Mutational analysis of a minibinder against a HEAT repeat-containing protein

The target was a HEAT repeat-containing protein from Alphaproteobacteria.

Target sequence: MPSGLDRHIQEFDGQNITVLAEARVACGSAPGYLEELVALCADPRASVADGATWILKAELEDGLALPQEMTARLVASLGDLPSWQARLHLCQSVEALDLSADQAETVIRWAQALSNHDRPFLRAWSLHVIVTLARRFDSHRAEAEAALAAAEADPAASVRARARRLH

Starting minibinder sequence: DEEERDEEEFSRILRELRRRLAERKAGRRDRDAEGIREEDRLLDALFELTARFSVIDSAADELLREFDE

Co-folded model of the target and the binder:
Amino acid sequence: MPSGLDRHIQEFDGQNITVLAEARVACGSAPGYLEELVALCADPRASVADGATWILKAELEDGLALPQEMTARLVASLGDLPSWQARLHLCQSVEALDLSADQAETVIRWAQALSNHDRPFLRAWSLHVIVTLARRFDSHRAEAEAALAAAEADPAASVRARARRLH
Amino acid sequence: DEEERDEEEFSRILRELRRRLAERKAGRRDRDAEGIREEDRLLDALFELTARFSVIDSAADELLREFDE
């Protein structure tokens, strides 16, 4: 029997995170919870993906060690995230994921595509992802340097501030 | 507790950034080095709070889009 997570998240209106916290409580002990959660992160319905990615971020903040099979599925679905909010939540979650070097490369390429997004908040977070993964794996130095240089010249003050902090 | 302090700090940062935006719209320009450094501290603090404080980030996004011109 499915965990019921889809049903709970469908009540999410894009604003009321109490619904999402209640979904964690109601569904989090059910078999298949993590499998359903990861699948819903790339749901084509934006409010569902927004809610599922928020829940995943919250689980990771609370100490979830996402199993390797689920991590692989999540990384494979990054290109299918339907909204800027789902992408943002994933950017914020990356540091808590146990990634292989190949998965880190995939995530860096995904974040590079976000570095041109029209939302400064998402550009700033994509920079964070590129720089932190490049340092964590001691790899992709040229990509991190290019991202920092572009961010230092970004028209958005928030992106320039993040670049100076990451320097 | 730690979350209560984070909520108060988030509200303070938003309030201060909104005040600076209002002054900018009124034609006042903040060009001295100290004003720029304080603005950078506020923007970076907002970024760090959104990383730890799992809220829907639309209010922060809307403010940043307006602030960034």
């Amino acid at each position: 029997m499915p965990s019921g997570l889809d049903r709970h998240i469908q009540e999410f209106d894009g604003q009321n995170i109490t619904v999402l916290a209640e979904a964690r409580v109601a569904c989090g002990s059910a078999p298949g919870y993590l499998e359903e959660l990861v699948a819903l992160c790339a749901d084509p319905r934006a409010s569902v993906a927004d809610g599922a990615t928020w829940i995943l971020k919250a689980e990771l903040e609370d100490g979830l060690a996402l199993p390797q099979e689920m991590t692989a599925r999540l990384v494979a679905s990054l290109g299918d995230l339907p909204s800027w909010q789902a992408r943002l939540h994933l950017c914020q979650s990356v540091e808590a994921l146990d990634l292989s070097a190949d998965q880190a490369e995939t995530v860096i390429r995904w974040a590079q595509a976000l570095s041109n997004h029209d939302r400064p908040f998402l550009r700033a977070w994509s920079l964070h992802v590129i720089v932190t993964l490049a340092r964590r794996f001691d790899s992709h130095r040229a990509e991190a340097e290019a991202a920092l240089a572009a961010a230092e010249a970004d028209p958005a003050a928030s992106v320039r501030a993040r670049a100076r902090r990451l320097h | 507790d730690e979350e209560e302090r984070d909520e108060e700090e988030f509200s303070r940062i938003l309030r201060e950034l909104r005040r600076r935006l209002a002054e900018r719209k009124a034609g006042r320009r903040d060009r001295d080095a100290e004003g720029i450094r304080e603005e950078d501290r506020l923007l970076d603090a907002l970024f760090e709070l959104t990383a730890r404080f799992s809220v829907i980030d639309s209010a922060a996004d809307e403010l940043l889009r307006e602030f960034d011109e």

All structures and changes in binding described here were predicted by computation, and none was measured experimentally.

The first mutant of the binder, F47Y/T50L/R52K, had a much lower predicted affinity than the starting sequence. In the binder's second helix, F47 had packed against target A124, W125, H128 and R162, while T50 touched target F121 and made a backbone hydrogen bond to target K57. Loop residue R52 only grazed the target. The mutant could not be placed reliably. An added hydroxyl at position 47 or a larger side chain at 50 may have fitted poorly, but their effects were not separated.

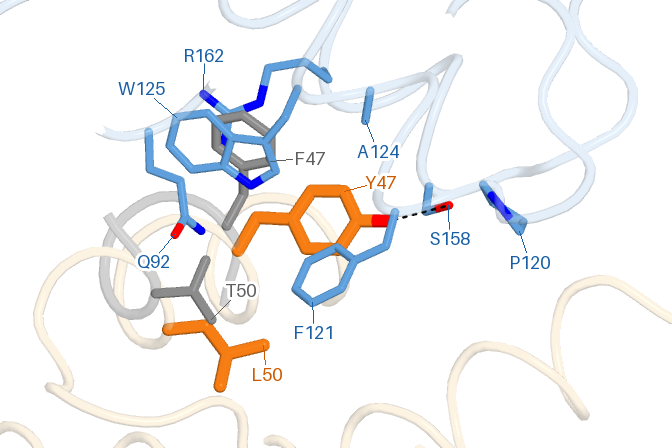
Binder mutations F47Y/T50L near target F121, A124, W125 and R162, with old side chains in gray, new ones in orange and target residues in blue. Dashes in these pictures mark polar contacts in a single prediction; the discussion ignores those that don't recur across predictions.

D40H/F47H/R52E also weakened predicted binding greatly, and its position on the target was uncertain. It removed the acid that paired binder D40 with target R164, put a smaller, more polar ring in place of F47, and reversed the charge of binder R52 near target E61. Any of these could have contributed, and the starting sequence remained the parent.

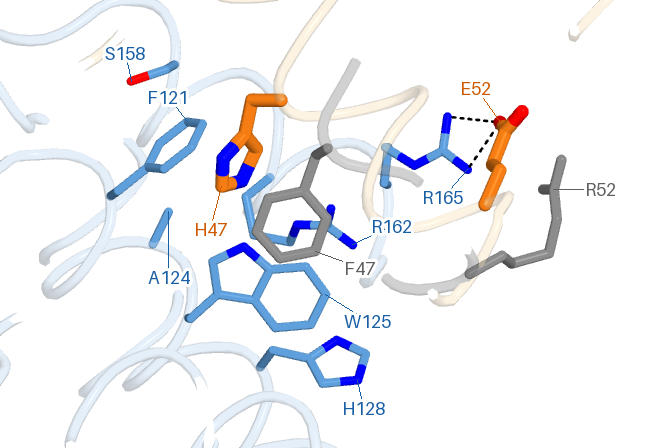
F47H/R52E, shown with target A124, W125, H128 and R162.

With S58D, in the binder's third helix, predicted binding was essentially unchanged. The serine had lain just within reach of target Q15, and the aspartate only brushed target W84, Q85 and R119. Binder D68 gained contact with target A157, while T50 and S54 lost their backbone hydrogen bonds to the target. The mutation was not kept.

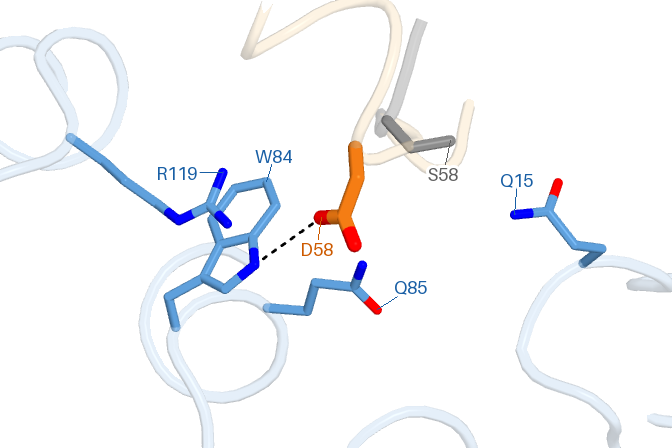
S58D, with target Q15, W84, Q85 and R119.

L64A was computed to be unfavorable. From the third helix, the leucine had rested on the ring of target F121. No dependable model of the mutant complex emerged, but alanine was probably too short to preserve this hydrophobic contact. Because this was a single mutation, the loss could be assigned to position 64.

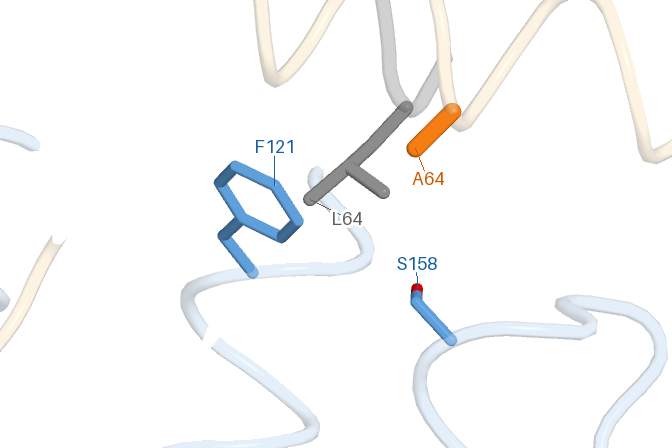
L64A beside target F121 and S158.

Predicted affinity stayed about the same for D40E. Like the aspartate, the glutamate lay against target A161 and formed a salt bridge with target R164, although binder L43 lost its own contact with A161. The site appeared to accept either length of acidic side chain, and D40 was retained.

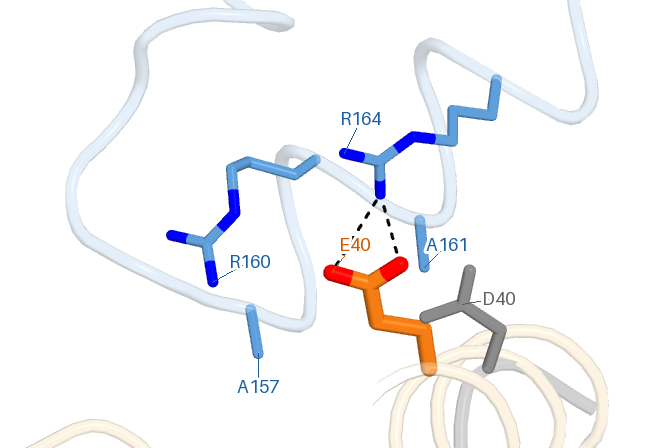
D40E, with target A157, R160, A161 and R164.

The mutant F47W/I56V/D68L showed reduced predicted binding and could not be positioned with confidence. Tryptophan may have crowded the site that F47 occupied beside target W125. Leucine could not supply the hydrogen bonds that D68, near the binder's C-terminus, had made to target A157 and S158, while loop residue I56 had been only marginally in contact. The responsible mutation could not be identified.

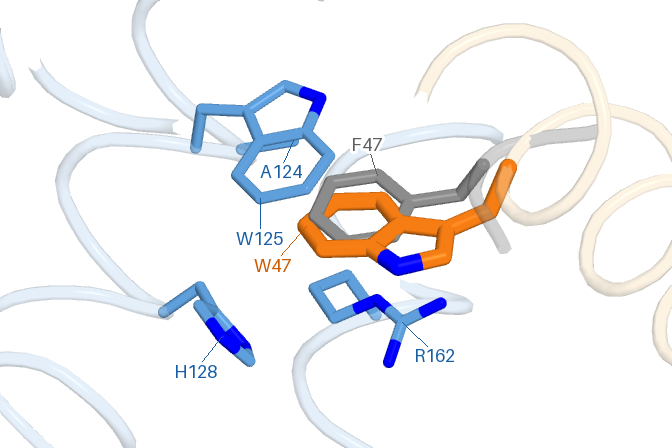
F47W among target A124, W125, H128 and R162.

D40S/D57E left predicted affinity close to that of the parent sequence and was not adopted. Binder S40 made a hydrogen bond to target R164 in place of the salt bridge and no longer packed against target A161. In the third helix, D57 had made no consistent contact, whereas E57 reached target L88 and H89 and hydrogen-bonded to the histidine. A loss at one site may have offset a gain at the other.

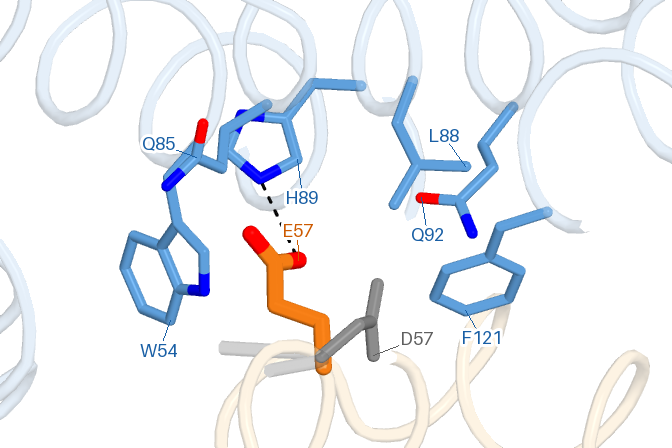
D57E, with target L88, H89, Q92 and F121.

For D44Y, predicted binding was weaker. D44, in the second helix, had formed salt bridges with target R162 and R165. The mutant gave no trustworthy binding geometry, but a bulky, uncharged ring was plausibly a poor replacement for a small polar group beside these arginines.

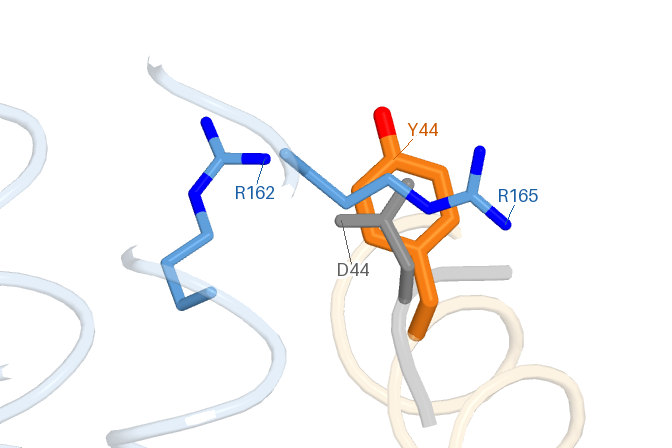
D44Y next to target R162 and R165.

D57E alone increased predicted affinity. The additional methylene again let the side chain pack against target L88 and H89 and hydrogen-bond to H89. Binder A60 and F67 gained contacts with target F121 and A157, respectively, and binder A51 made a backbone hydrogen bond to target K57, although binder S54 lost its hold on target W54. Comparison with D40S/D57E suggested that the serine had cancelled this benefit. The D57E mutant became the parent sequence.

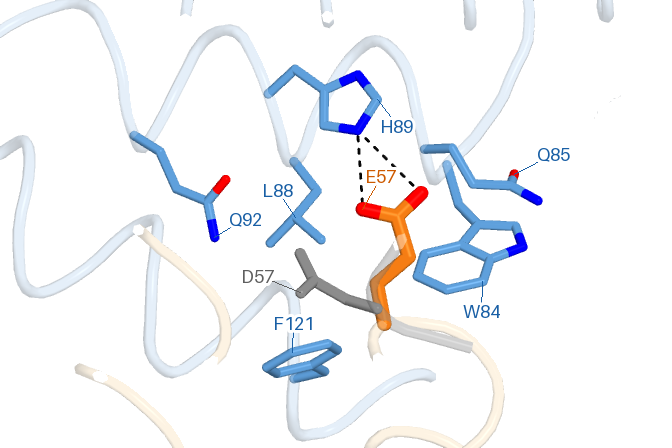
D57E, shown with target W84, L88, H89 and F121.

On this background, D44N/F53P was computed to be favorable. N44 gave up the salt bridges but hydrogen-bonded to target R162 and the backbone of target A161, while binder E48 added a salt bridge to target R165. A negative charge at position 44 was therefore dispensable here, which suggested that D44Y had suffered from its bulk or lost hydrogen bonding. In the binder's loop, F53 had lacked a stable contact, whereas P53 packed against target W54, A58 and E61 and made a backbone hydrogen bond to W54. Proline may also have stiffened the loop. Neither mutation was tested alone, and both were carried forward.

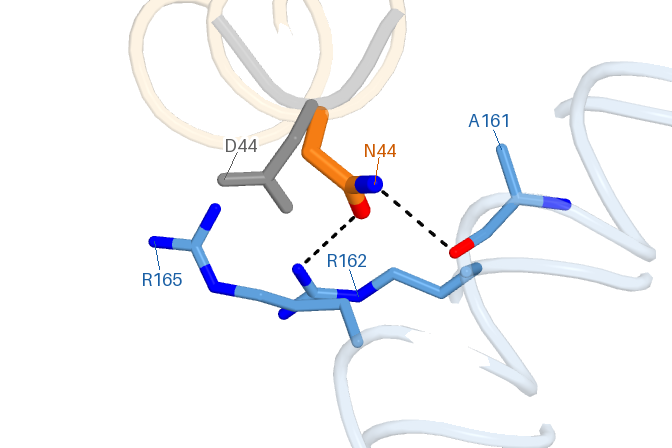
D44N, with target A161, R162 and R165.

L43V made no appreciable difference to predicted binding. In the second helix, leucine had covered target A157, S158 and A161, and the shorter valine kept S158 and A161. This patch of small residues seemed to tolerate either aliphatic side chain, and the parent sequence kept L43.

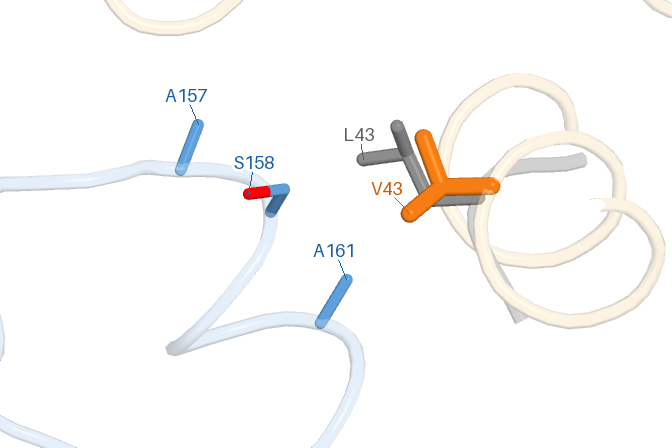
L43V against target A157, S158 and A161.

Predicted binding was improved by R65Q. In the third helix, R65 had placed a positive charge close to target R119, whereas the neutral glutamine made only glancing contact with it. No new interaction appeared, so relief of electrostatic repulsion was the likely explanation. This mutant became the parent sequence.

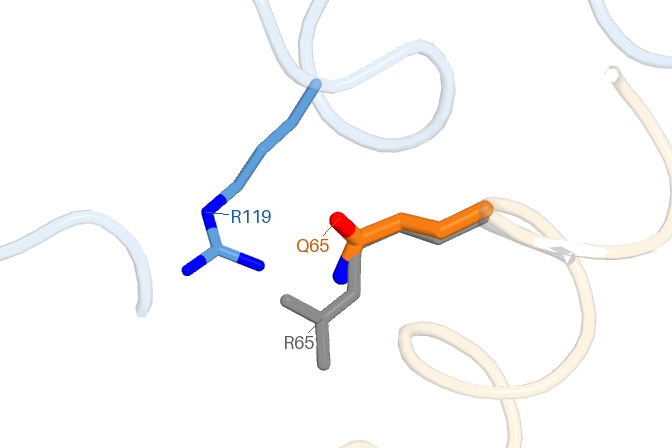
R65Q near target R119.

With E48D, predicted affinity was about equal to that of the parent sequence. The shorter acid, in the second helix, preserved the salt bridges to target R162 and R165, presumably because the flexible arginines could adjust to it. E48 was retained.

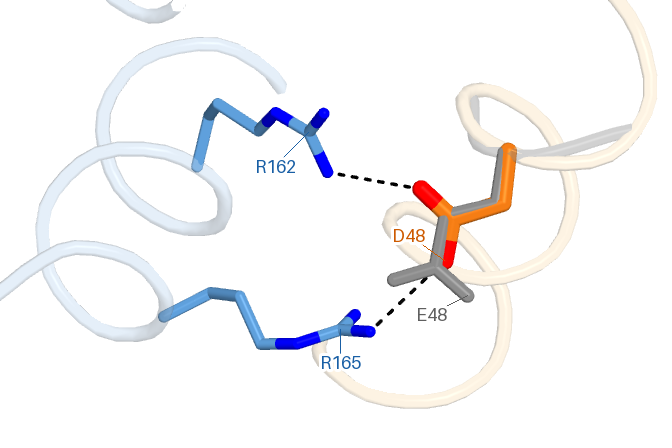
E48D, with target R162 and R165.

Predicted binding was stronger for I56P/E57I/S58V, at the junction of the binder's loop and third helix. I57 lost the glutamate's hydrogen bond to target H89 but kept its packing against target W84, L88, H89 and F121 and added Q85. This largely aromatic and aliphatic site may have rewarded nonpolar contact more than charge, which would also fit the advantage of glutamate over the shorter aspartate. V58 packed against target W84, where serine had only skimmed target Q15. P56 had no persistent contact, so any contribution was probably through backbone shape. The individual effects were unresolved, and all three mutations entered the parent sequence.

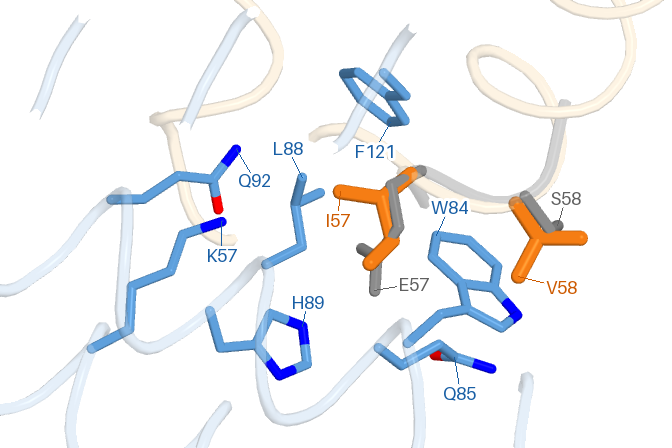
E57I/S58V, with target W84, Q85, L88, H89 and F121.

D68V had no clear effect on predicted affinity. The hydrogen bonds from the aspartate to target A157 and S158 disappeared, and the valine instead lay against target P155 and A156. Binder L43, N44 and L64 gained contacts nearby, which may have compensated. The hydrogen bonds were thus replaceable on this background, although D68 was kept.

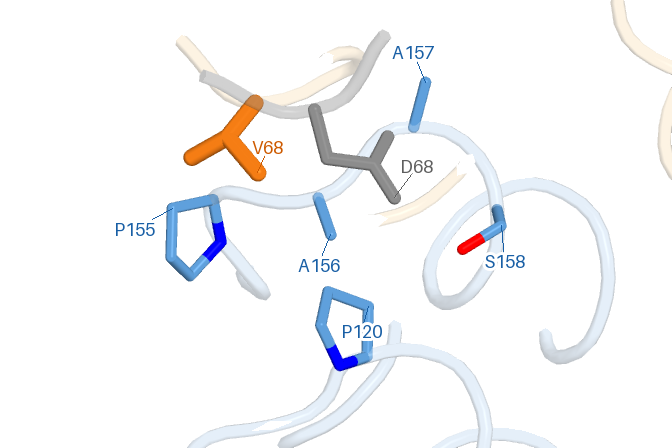
D68V, with target P120, P155, A156, A157 and S158.

Predicted binding was likewise unchanged by E2R. This position in the binder's first helix made no sustained contact with the target as either glutamate or arginine, which probably explained the indifference to charge reversal. The mutation was not retained.

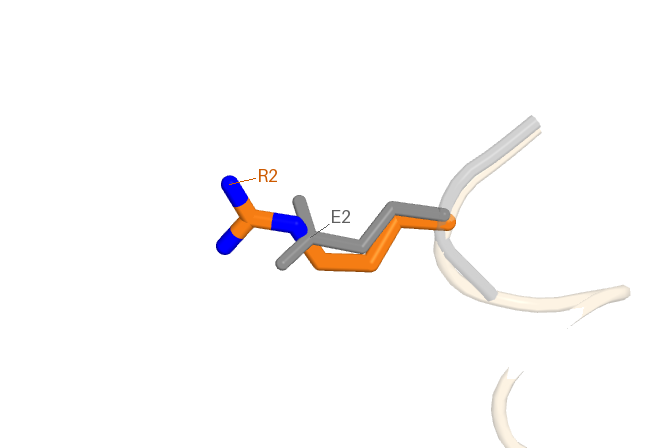
E2R, with no target residue close enough to be drawn.

D40S/S54G/A60V decreased predicted affinity and was set aside. Binder S40 again exchanged the salt bridge to target R164 for a hydrogen bond and lost contact with target A161. Binder G54 grazed target I17 as the serine had, V60 touched target F121 as the alanine had, and binder P53 lost contact with target K57. The result agreed with the earlier suggestion of a cost for D40S, although added loop flexibility from glycine or crowding by valine could also have contributed.

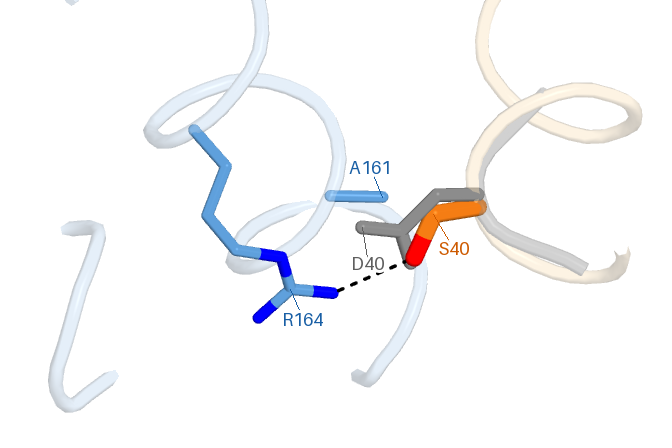
D40S, with target A161 and R164.

The best design overall carried D44N/F53P/I56P/D57I/S58V/R65Q. Its predicted binding was much stronger than that of the starting sequence, and its interface was modelled with confidence.

Final minibinder sequence: DEEERDEEEFSRILRELRRRLAERKAGRRDRDAEGIREEDRLLNALFELTARPSVPIVAADELLQEFDE

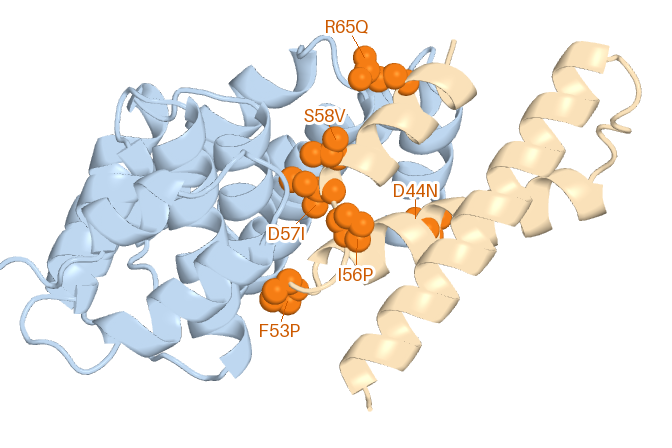
The final complex, with the target in pale blue, the binder in pale orange and side chains that differ from the starting sequence as orange spheres.

Taken together, the predictions favored a binder that covered the target's aromatic residues with nonpolar side chains. Binder F47 lay against target F121, A124 and W125, supported by T50 and A51, while A60 and L64 also met F121. Position 57 needed enough reach to contact target L88 and H89, and the best design used isoleucine there, with V58 on target W84 and P53 on target W54. Shortening L64 to alanine was unfavorable. Every mutant that replaced F47 also had lower predicted affinity, although each contained other mutations.

Around the target's arginines, the predictions favored acidic or compact polar partners. Aspartate and glutamate served equally at binder position 40, facing R164, and at 48, facing R162 and R165, while binder D61 paired with target R119. Position 44 suited aspartate or asparagine, and position 65 a neutral glutamine. Binder positions 43 and 68 tolerated valine. The features to avoid were a bulky ring at 44, a positive charge near target R119, loss of hydrophobic packing on target F121 and, less certainly, removal of the acid at 40.